Scientist: A phenylalanine on one of the target's strands stands out, lying against several side chains of the starting binder. The target is an F-box associated domain-containing protein from Solanoideae, possibly a single domain of it, and the binder is a 71-residue minibinder.

Target: MSFKLMLWNPCTGKYKEFQDSYVQSVGGCYIRYGLGYDVVNDDFKVVKIFSFAIDKVKYENVVNIYSLRGDSWKIGEGFVSGYMNAQSGVFVNGFLHWEVSDCRGSGDCSEIMTLDLATETYGVMGLPNCEKGNVSWGLSVVGGNLVACCNY

Starting binder: GKVKFQQIELEDAILNVLIYEDEDGNLKASVFVEYKNGDSAFHYVPAEEKDGTYYATINDEGKTIKIEIKK

Here is the predicted structure of the unmutated complex.
């Protein structure tokens, strides 16, 4: 199966195609994406994360960042986390957000991994407690705010 | 750390190579292969370090590929 990655600005009609392929999971590795805007440097960025299993729970995440202004990729600092549940990060106010979990199938072990697109550094946020039995969290944007929903 | 990542472009594929040290102190290479046709493969093999360079060998589609990555 083949797949094209594209940055597209629907207001101007400008776009950039990448000769790249996307495979969600093969063996002990999967790929996650994010798209966002670095307001400090006036730059659109595509984040491609290679997540390599290093044990039953943890992944070494290699963050590869494309700069539209520079038309180039660079490898950022990596980090270790649980499994990244969503295919794409959720962009809010200069940060990309992904749910990560140390125990797949339970929302009790979940955190939010963040990436600051201006500094290209990561952080971690907690999630509120939810009713027993949630299996994961859904992240979205409503009115410029990050929203987290329990999935049962 | 003992973690090193590098992409290696081949004629028909890109190799995404993670070199890391496991809990027993052994070097490993995890290699995610992205083929130009959109297919992929994954290899997990031992790695070695000699004179500031990491070495690993994979067998991908019947071809032996030797990987060298400077520290």
């Amino acid at each position: 199966m083949s797949f094209k990655l594209m940055l597209w600005n629907p207001c101007t009609g400008k776009y950039k195609e990448f000769q790249d392929s996307y495979v969600q999971s093969v063996g002990g590795c999967y790929i996650r994406y994010g798209l966002g805007y670095d307001v400090v440097n006036d730059d659109f960025k595509v984040v491609k994360i290679f997540s390599f299993a290093i044990d039953k729970v943890k992944y070494e995440n290699v963050v590869n960042i494309y700069s539209l202004r520079g038309d180039s990729w660079k490898i950022g600092e990596g980090f270790v986390s649980g499994y990244m549940n969503a295919q794409s990060g959720v962009f809010v106010n200069g940060f990309l957000h992904w749910e990560v979990s140390d125990c797949r199938g339970s929302g009790d072990c979940s955190e939010i991994m963040t990436l600051d697109l201006a500094t290209e550094t990561y952080g971690v946020m907690g999630l509120p407690n939810c009713e027993k039995g949630n299996v994961s969290w859904g992240l979205s944007v409503v009115g410029g705010n990050l929203v987290a929903c329990c999935n049962y | 750390g003992k973690v090193k990542f590098q992409q290696i472009e081949l004629e028909d594929a890109i190799l995404n190579v993670l070199i890391y040290e496991d809990e027993d102190g052994n070097l490993k290479a995890s290699v995610f292969v992205e083929y130009k046709n959109g297919d992929s493969a994954f290899h997990y093999v031992p790695a070695e370090e000699k004179d500031g360079t990491y070495y690993a060998t994979i067998n991908d589609e019947g071809k032996t590929i030797k990987i060298e990555i400077k520290k």

Colleague: That is the target's Phe52, in a hydrophobic patch with Ile31, Phe50 and Val62. Every structure and every effect on binding here is a computed judgement, with nothing measured.

Scientist: Would one anticipate weaker binding from the binder variant Phe32Ile + Tyr35Leu + Gly38Gln + Phe42Trp?

Colleague: Yes, weaker binding is anticipated, with no reliable pose. In the starting design, Phe32 lies against the target's Val26, Cys29, Ile31, Phe50 and Phe52, and Phe42 covers the target loop from Val26 to Cys29. Tyr35 and Gly38 make little or no contact. Reshaping both rings may spoil the fit, but no single mutation can be blamed.

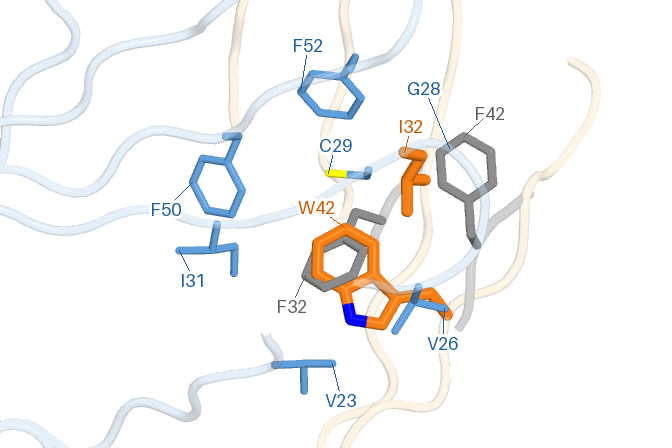
Phe32Ile and Phe42Trp overlaid on the earlier pose near target Val26, Cys29 and Phe52, with old side chains gray, new ones orange and target residues blue. Only one of the repeated predictions is pictured each time, with dashes for its possible hydrogen bonds; the text goes by what most predictions agree on, which may be fewer bonds.

Scientist: If Phe32Val alone were adopted, would it be worth keeping?

Colleague: No, predicted binding declines and the pose becomes uncertain. Valine is hydrophobic too, but probably too short to reach across the patch that the ring covers.

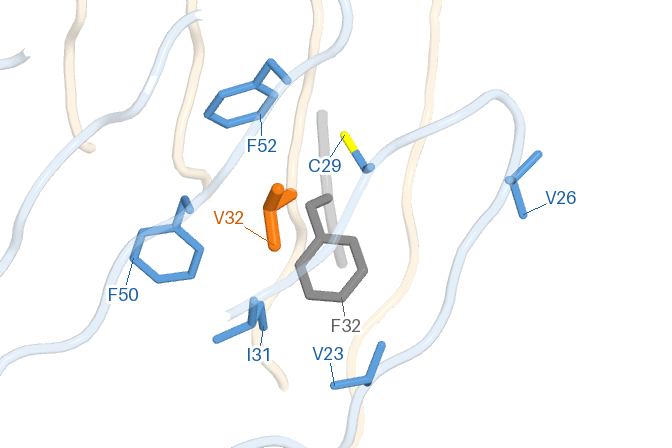
Phe32Val beside target Ile31, Phe50 and Phe52.

Scientist: How does Ile14Thr alter recognition of the target?

Colleague: Predicted recognition is about the same. Neither side chain at this strand position holds a steady contact, though the binder's Val3 slips off target Glu60. The starting design remains the incumbent.

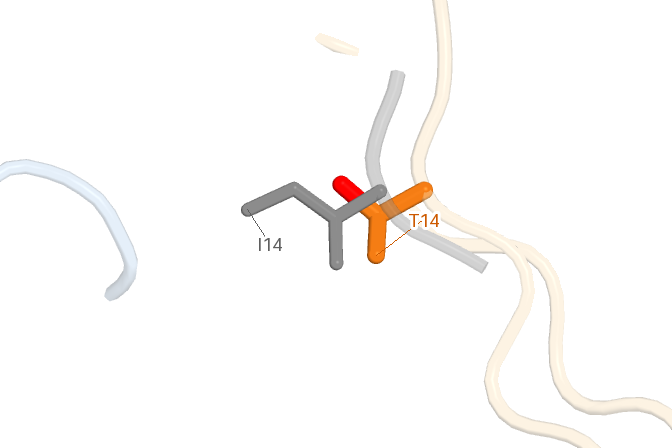
Ile14Thr, with no target residue close enough to draw.

Scientist: Would ordering Leu18Phe + Tyr20Ala + Asn37Phe + Gly38Ala give me a better binder?

Colleague: No, a worse one is predicted, without a dependable pose. In the incumbent, Leu18 meets target Phe52 and Glu60, and Tyr20 rests on target Ile54, while the other two only graze the target. Crowding at 18 or lost cover at 20 could be responsible.

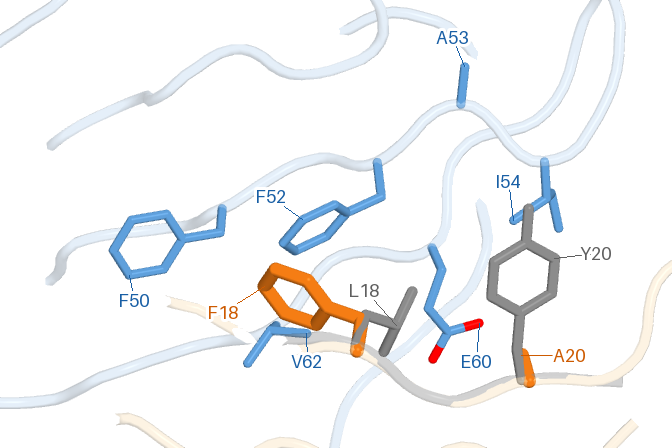
Leu18Phe and Tyr20Ala overlaid on the earlier pose near target Phe52, Ile54 and Glu60.

Scientist: What is your verdict on Val33Ile: a help, a hindrance or neither?

Colleague: A predicted help, so it joins the incumbent. Position 33 lies on the same strand as Phe32, but neither residue there touches the target steadily, so contacts don't explain the gain.

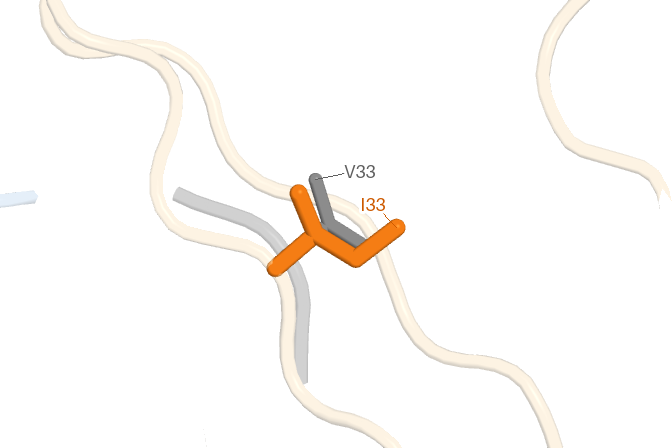
Val33Ile, with no target residue within drawing range.

Scientist: Should I expect Val3Arg + Phe32Leu + Ser40Arg + Ala41Ile to bind less well than the incumbent?

Colleague: Yes, weaker binding is expected, despite new salt bridges from Arg3 to target Glu60 and from Arg40 to target Asp20. Arg40 also hydrogen bonds to target Ser21 and Tyr33, but approaches the like charge of target Lys48. Leu32 misses target Val26, the binder's Phe42 loses target Gly27, and Ile41 makes no steady contact. Poorer packing and repulsion may outweigh the polar gains.

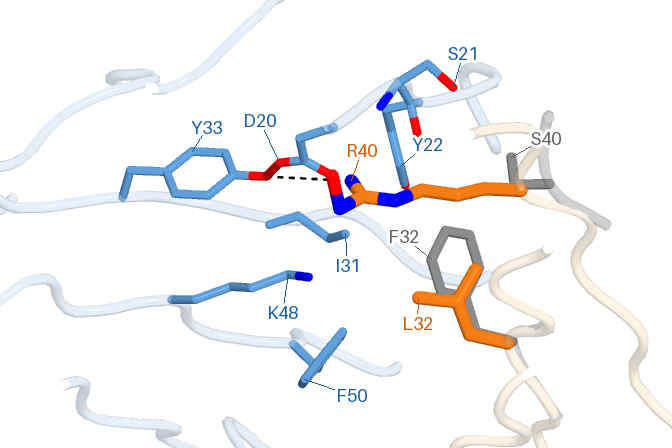
Phe32Leu and Ser40Arg near target Asp20, Ile31, Lys48 and Phe50.

Scientist: Would Glu9Pro + Ser40Ala + Phe42Tyr + Glu48Ile be worth keeping?

Colleague: Yes, predicted binding improves, and all four carry forward. Ala40 trades serine's hydrogen bond to target Ser21 for nonpolar contact with target Val23. Tyr42 covers the same loop as phenylalanine did, where the target's Gly27 and Gly28 leave room for a flat ring. Positions 9 and 48 have no steady contact, and the credit can't be divided.

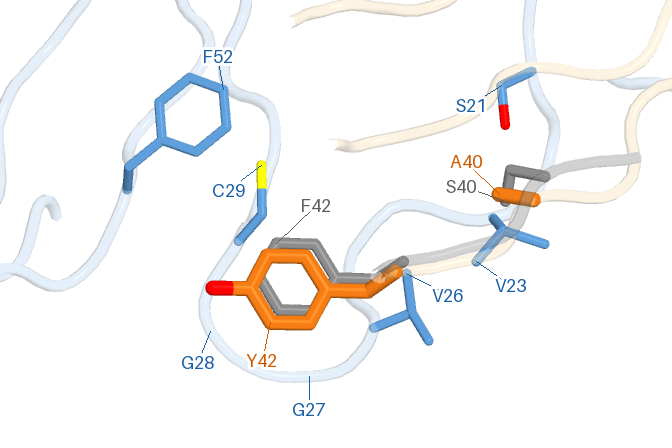
Phe42Tyr and Ser40Ala beside target Val23 and the stretch from Val26 to Cys29.

Scientist: What does Phe5Leu + Tyr20Met + Phe32Trp + Ala40Tyr do to recognition?

Colleague: It worsens sharply in the prediction, and no credible pose emerges. The incumbent's Phe5 sits on target Phe50, Phe52, Val62 and Ile75. This variant gives up that ring and the one on target Ile54, while adding bulk at 32 and 40. Gaps and crowding are both plausible.

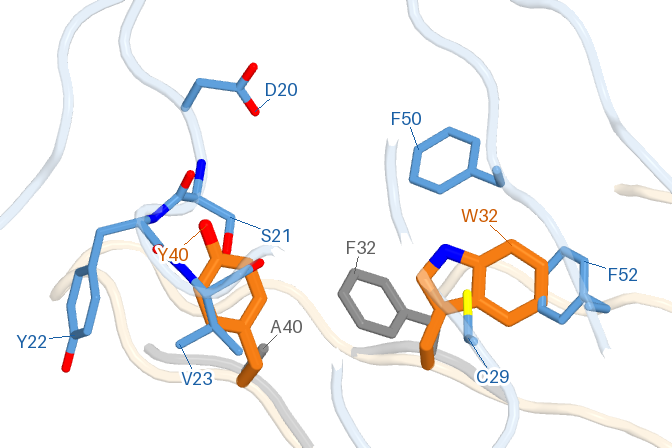
Phe32Trp and Ala40Tyr overlaid on the earlier pose near target Val23, Phe50 and Phe52.

Scientist: Would I get a better binder by ordering Val3Lys?

Colleague: Yes, a better one is predicted, and it becomes the incumbent. Valine merely touches target Glu60, whereas lysine adds a salt bridge and reaches target Phe79. The binder's Phe5 and Leu18 also gain Phe79, Leu18 leaving Glu60, and its Gln7 meets target Ile75. Charge pairing probably helps. Arginine made that bridge in a losing variant, but alongside other mutations.

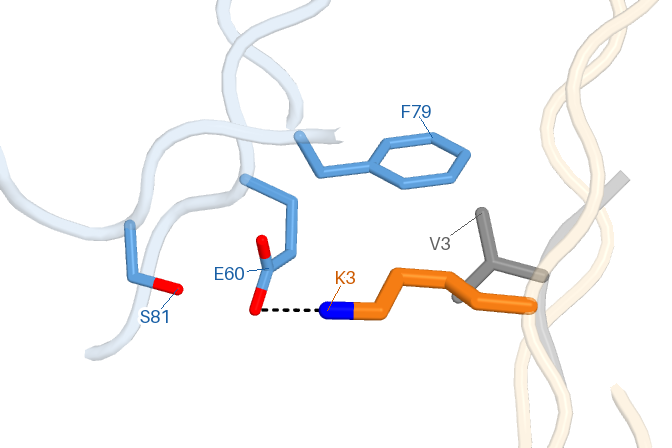
Val3Lys near target Glu60, Phe79 and Ser81.

Scientist: Is Lys3Ile + Phe5Ile + Glu34Lys + Tyr35Arg a help or a hindrance?

Colleague: A large predicted hindrance, leaving no trustworthy pose. It removes the Glu60 bridge and the Phe5 ring, and reverses the charge of Glu34, which pairs with target Lys48. Tyr35 only brushes target Ser21. Repulsion from Lys48 is one suspect among several.

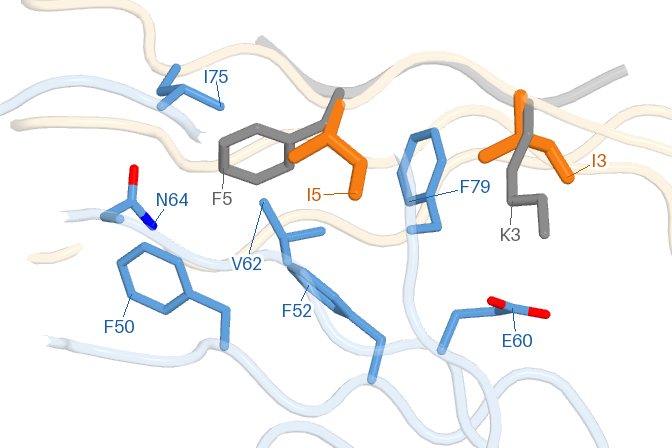
Phe5Ile and Lys3Ile overlaid on the earlier pose near target Phe52, Glu60 and Ile75.

Scientist: Would one anticipate weaker binding with Lys28Arg + Ser30Ala + Phe32Leu + Tyr42Phe?

Colleague: Yes, the prediction is weaker, and the binder docks differently. Ala30 leaves target Phe52 for Leu35 and Phe44. Leu32 moves to the target's Tyr33, Leu35 and Val46, while Phe42 forms a backbone hydrogen bond with target Phe3. Position 28 stays out of steady contact. Losing the ring at 32 may loosen the original pose, though that isn't isolated here.

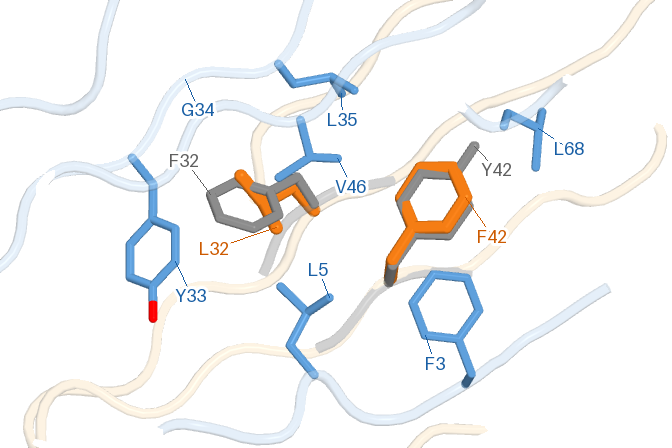
Phe32Leu and Tyr42Phe, with the old binder overlaid on the new pose, near target Phe3, Tyr33, Leu35 and Val46.

Scientist: If I adopted Phe32Lys, would I want to keep it?

Colleague: No, predicted binding falls steeply, with no settled pose. Lysine would put a charge where the ring meets target Ile31, Phe50 and Phe52, and burying a charge among nonpolar groups is usually costly.

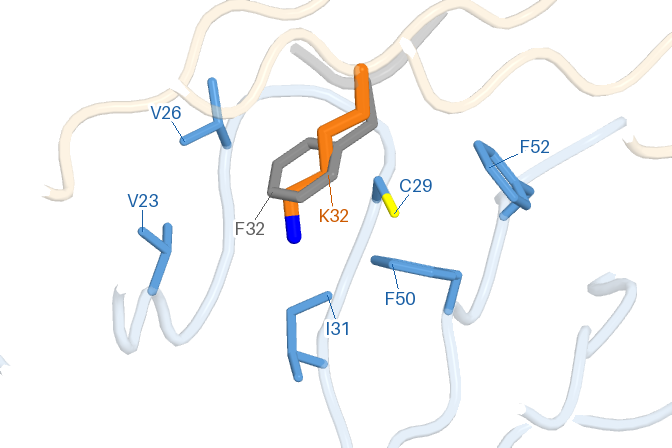
Phe32Lys overlaid on the earlier pose near target Ile31, Phe50 and Phe52.

Scientist: How does Phe5Met change recognition?

Colleague: Predicted recognition worsens greatly, and the pose is unreliable. The incumbent's Phe5 lies against target Phe50, Phe52, Val62, Ile75 and Phe79. Methionine is nonpolar but flexible, which suggests that this spot needs a broad, rigid ring.

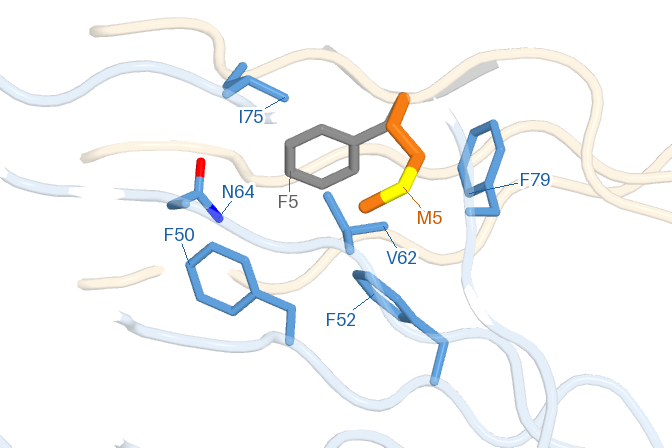
Phe5Met overlaid on the earlier pose near target Phe52, Val62 and Ile75.

Scientist: Would ordering Gly1Arg + Lys4Ser + Ser30Ala + Ala40Ser improve on what I have?

Colleague: No, a worse binder is predicted. Positions 1 and 4 have little contact, and Ala30 still touches target Phe52. Ser40, however, loses alanine's hold on target Val23 and Val26. The binder's Phe32 and Tyr42 also lose Val26, and its Tyr20 drops a hydrogen bond to the backbone of target Ile54, although Leu18 regains target Glu60. Looser packing on the loop is a possible cause.

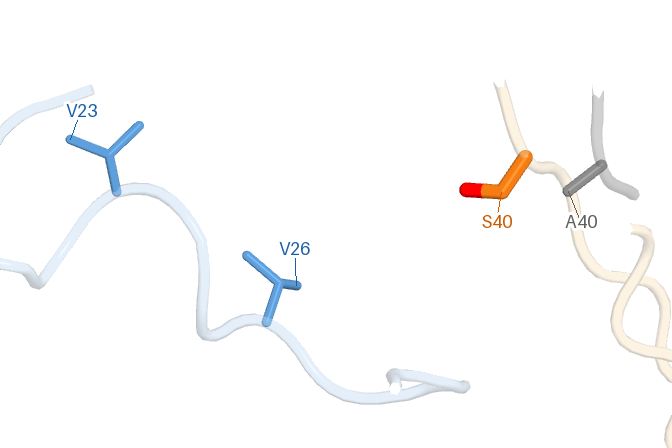
Ala40Ser beside target Val23 and Val26.

Scientist: And your verdict on Gly1Ser + Asp22Asn + Tyr44Ser + Ile69Val?

Colleague: A help, by prediction, and all four enter the incumbent. None touches the target steadily, so the effect looks indirect. The binder's Gly38 gains a backbone hydrogen bond to target Ser21, its Glu23 meets target Asp55 and its Leu18 meets target Glu60. Meanwhile Lys3 and Phe5 lose target Phe79, and Gln7 loses target Ile75.

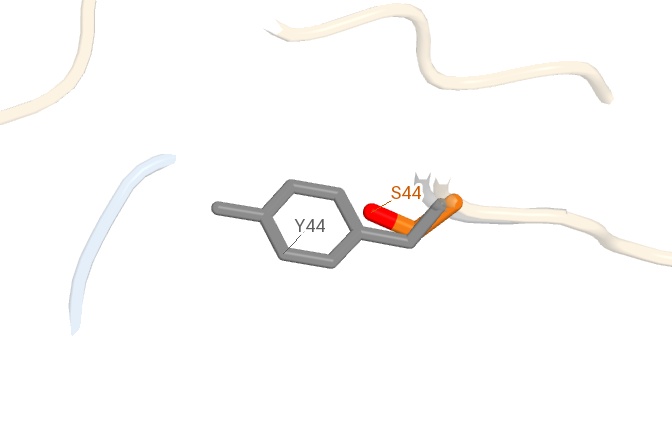
Tyr44Ser, with no target residue near enough to show.

Scientist: Should I expect Glu34Leu to bind less well?

Colleague: Yes, far weaker binding is expected, with no convincing pose. Glu34 rests on target Phe50 and forms a salt bridge with target Lys48. Leucine could offer packing but no charge, so the bridge appears to matter, even with the target's acidic Asp20 close by.

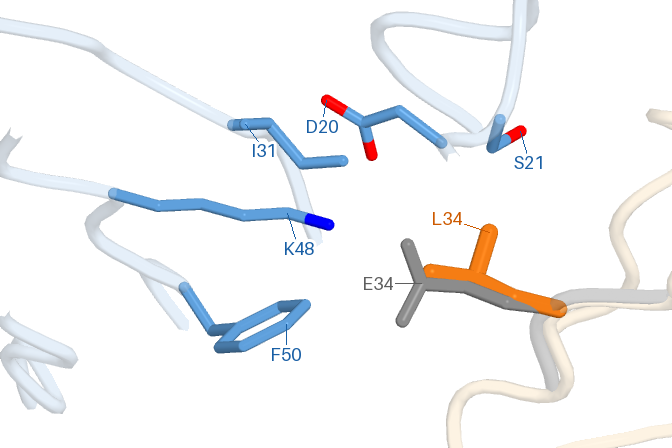
Glu34Leu overlaid on the earlier pose near target Asp20, Lys48 and Phe50.

Scientist: Would Asn16Trp + Ser30Met + Gly38Asp + Tyr42Leu be worth adopting?

Colleague: No, predicted binding declines heavily, and the placement is uncertain. Larger residues replace Asn16 and Ser30, which lie against target Phe50 and Phe52 respectively. The variant also changes Gly38, whose backbone bonds to target Ser21 and Tyr22, and removes the ring covering the target's glycine loop. Any of these could contribute.

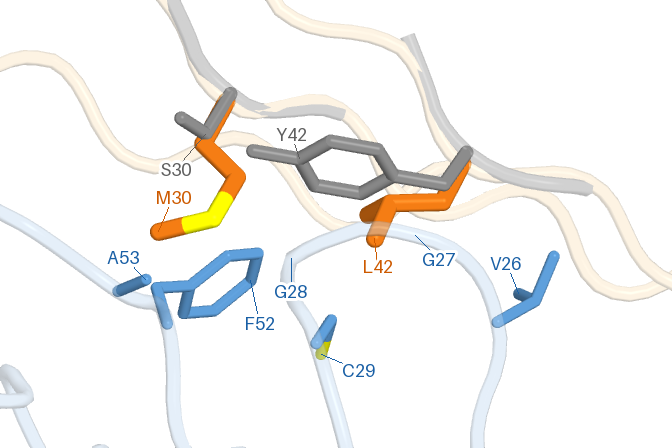
Tyr42Leu and Ser30Met overlaid on the earlier pose near target Val26, Gly27, Gly28, Cys29 and Phe52.

Scientist: Which design comes out best overall?

Colleague: The one carrying Gly1Ser + Val3Lys + Glu9Pro + Asp22Asn + Val33Ile + Ser40Ala + Phe42Tyr + Tyr44Ser + Glu48Ile + Ile69Val. It is predicted to bind far better than the start, with a confidently modelled interface.

Final binder: SKKKFQQIPLEDAILNVLIYENEDGNLKASVFIEYKNGDAAYHSVPAIEKDGTYYATINDEGKTIKIEVKK

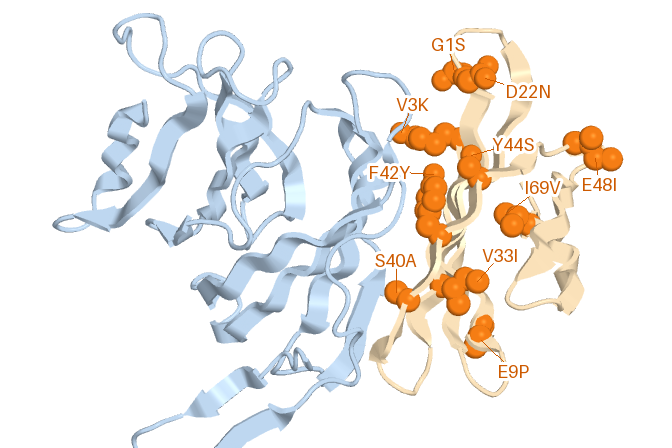
The final complex, with the target pale blue, the binder pale orange and side chains that differ from the start as orange spheres.

Scientist: So what does this target want from a binder?

Colleague: The predictions favor phenylalanine at binder positions 5 and 32, covering the hydrophobic patch around target Phe50 and Phe52. They also favor flanking charge pairs, binder Glu34 with target Lys48 and binder Lys3 with target Glu60. Single mutations support each of those choices.

Less certainly, since these were changed only in groups, they favor a tyrosine or phenylalanine ring at binder position 42 over the target's glycine loop, alanine at 40 against target Val23, and glycine at 38. The same caution applies to keeping the binder's Leu18 and Tyr20, with small residues at 16 and 30. They argue against shrinking or charging Phe32, replacing the Phe5 ring with an aliphatic chain, or removing the negative charge at 34.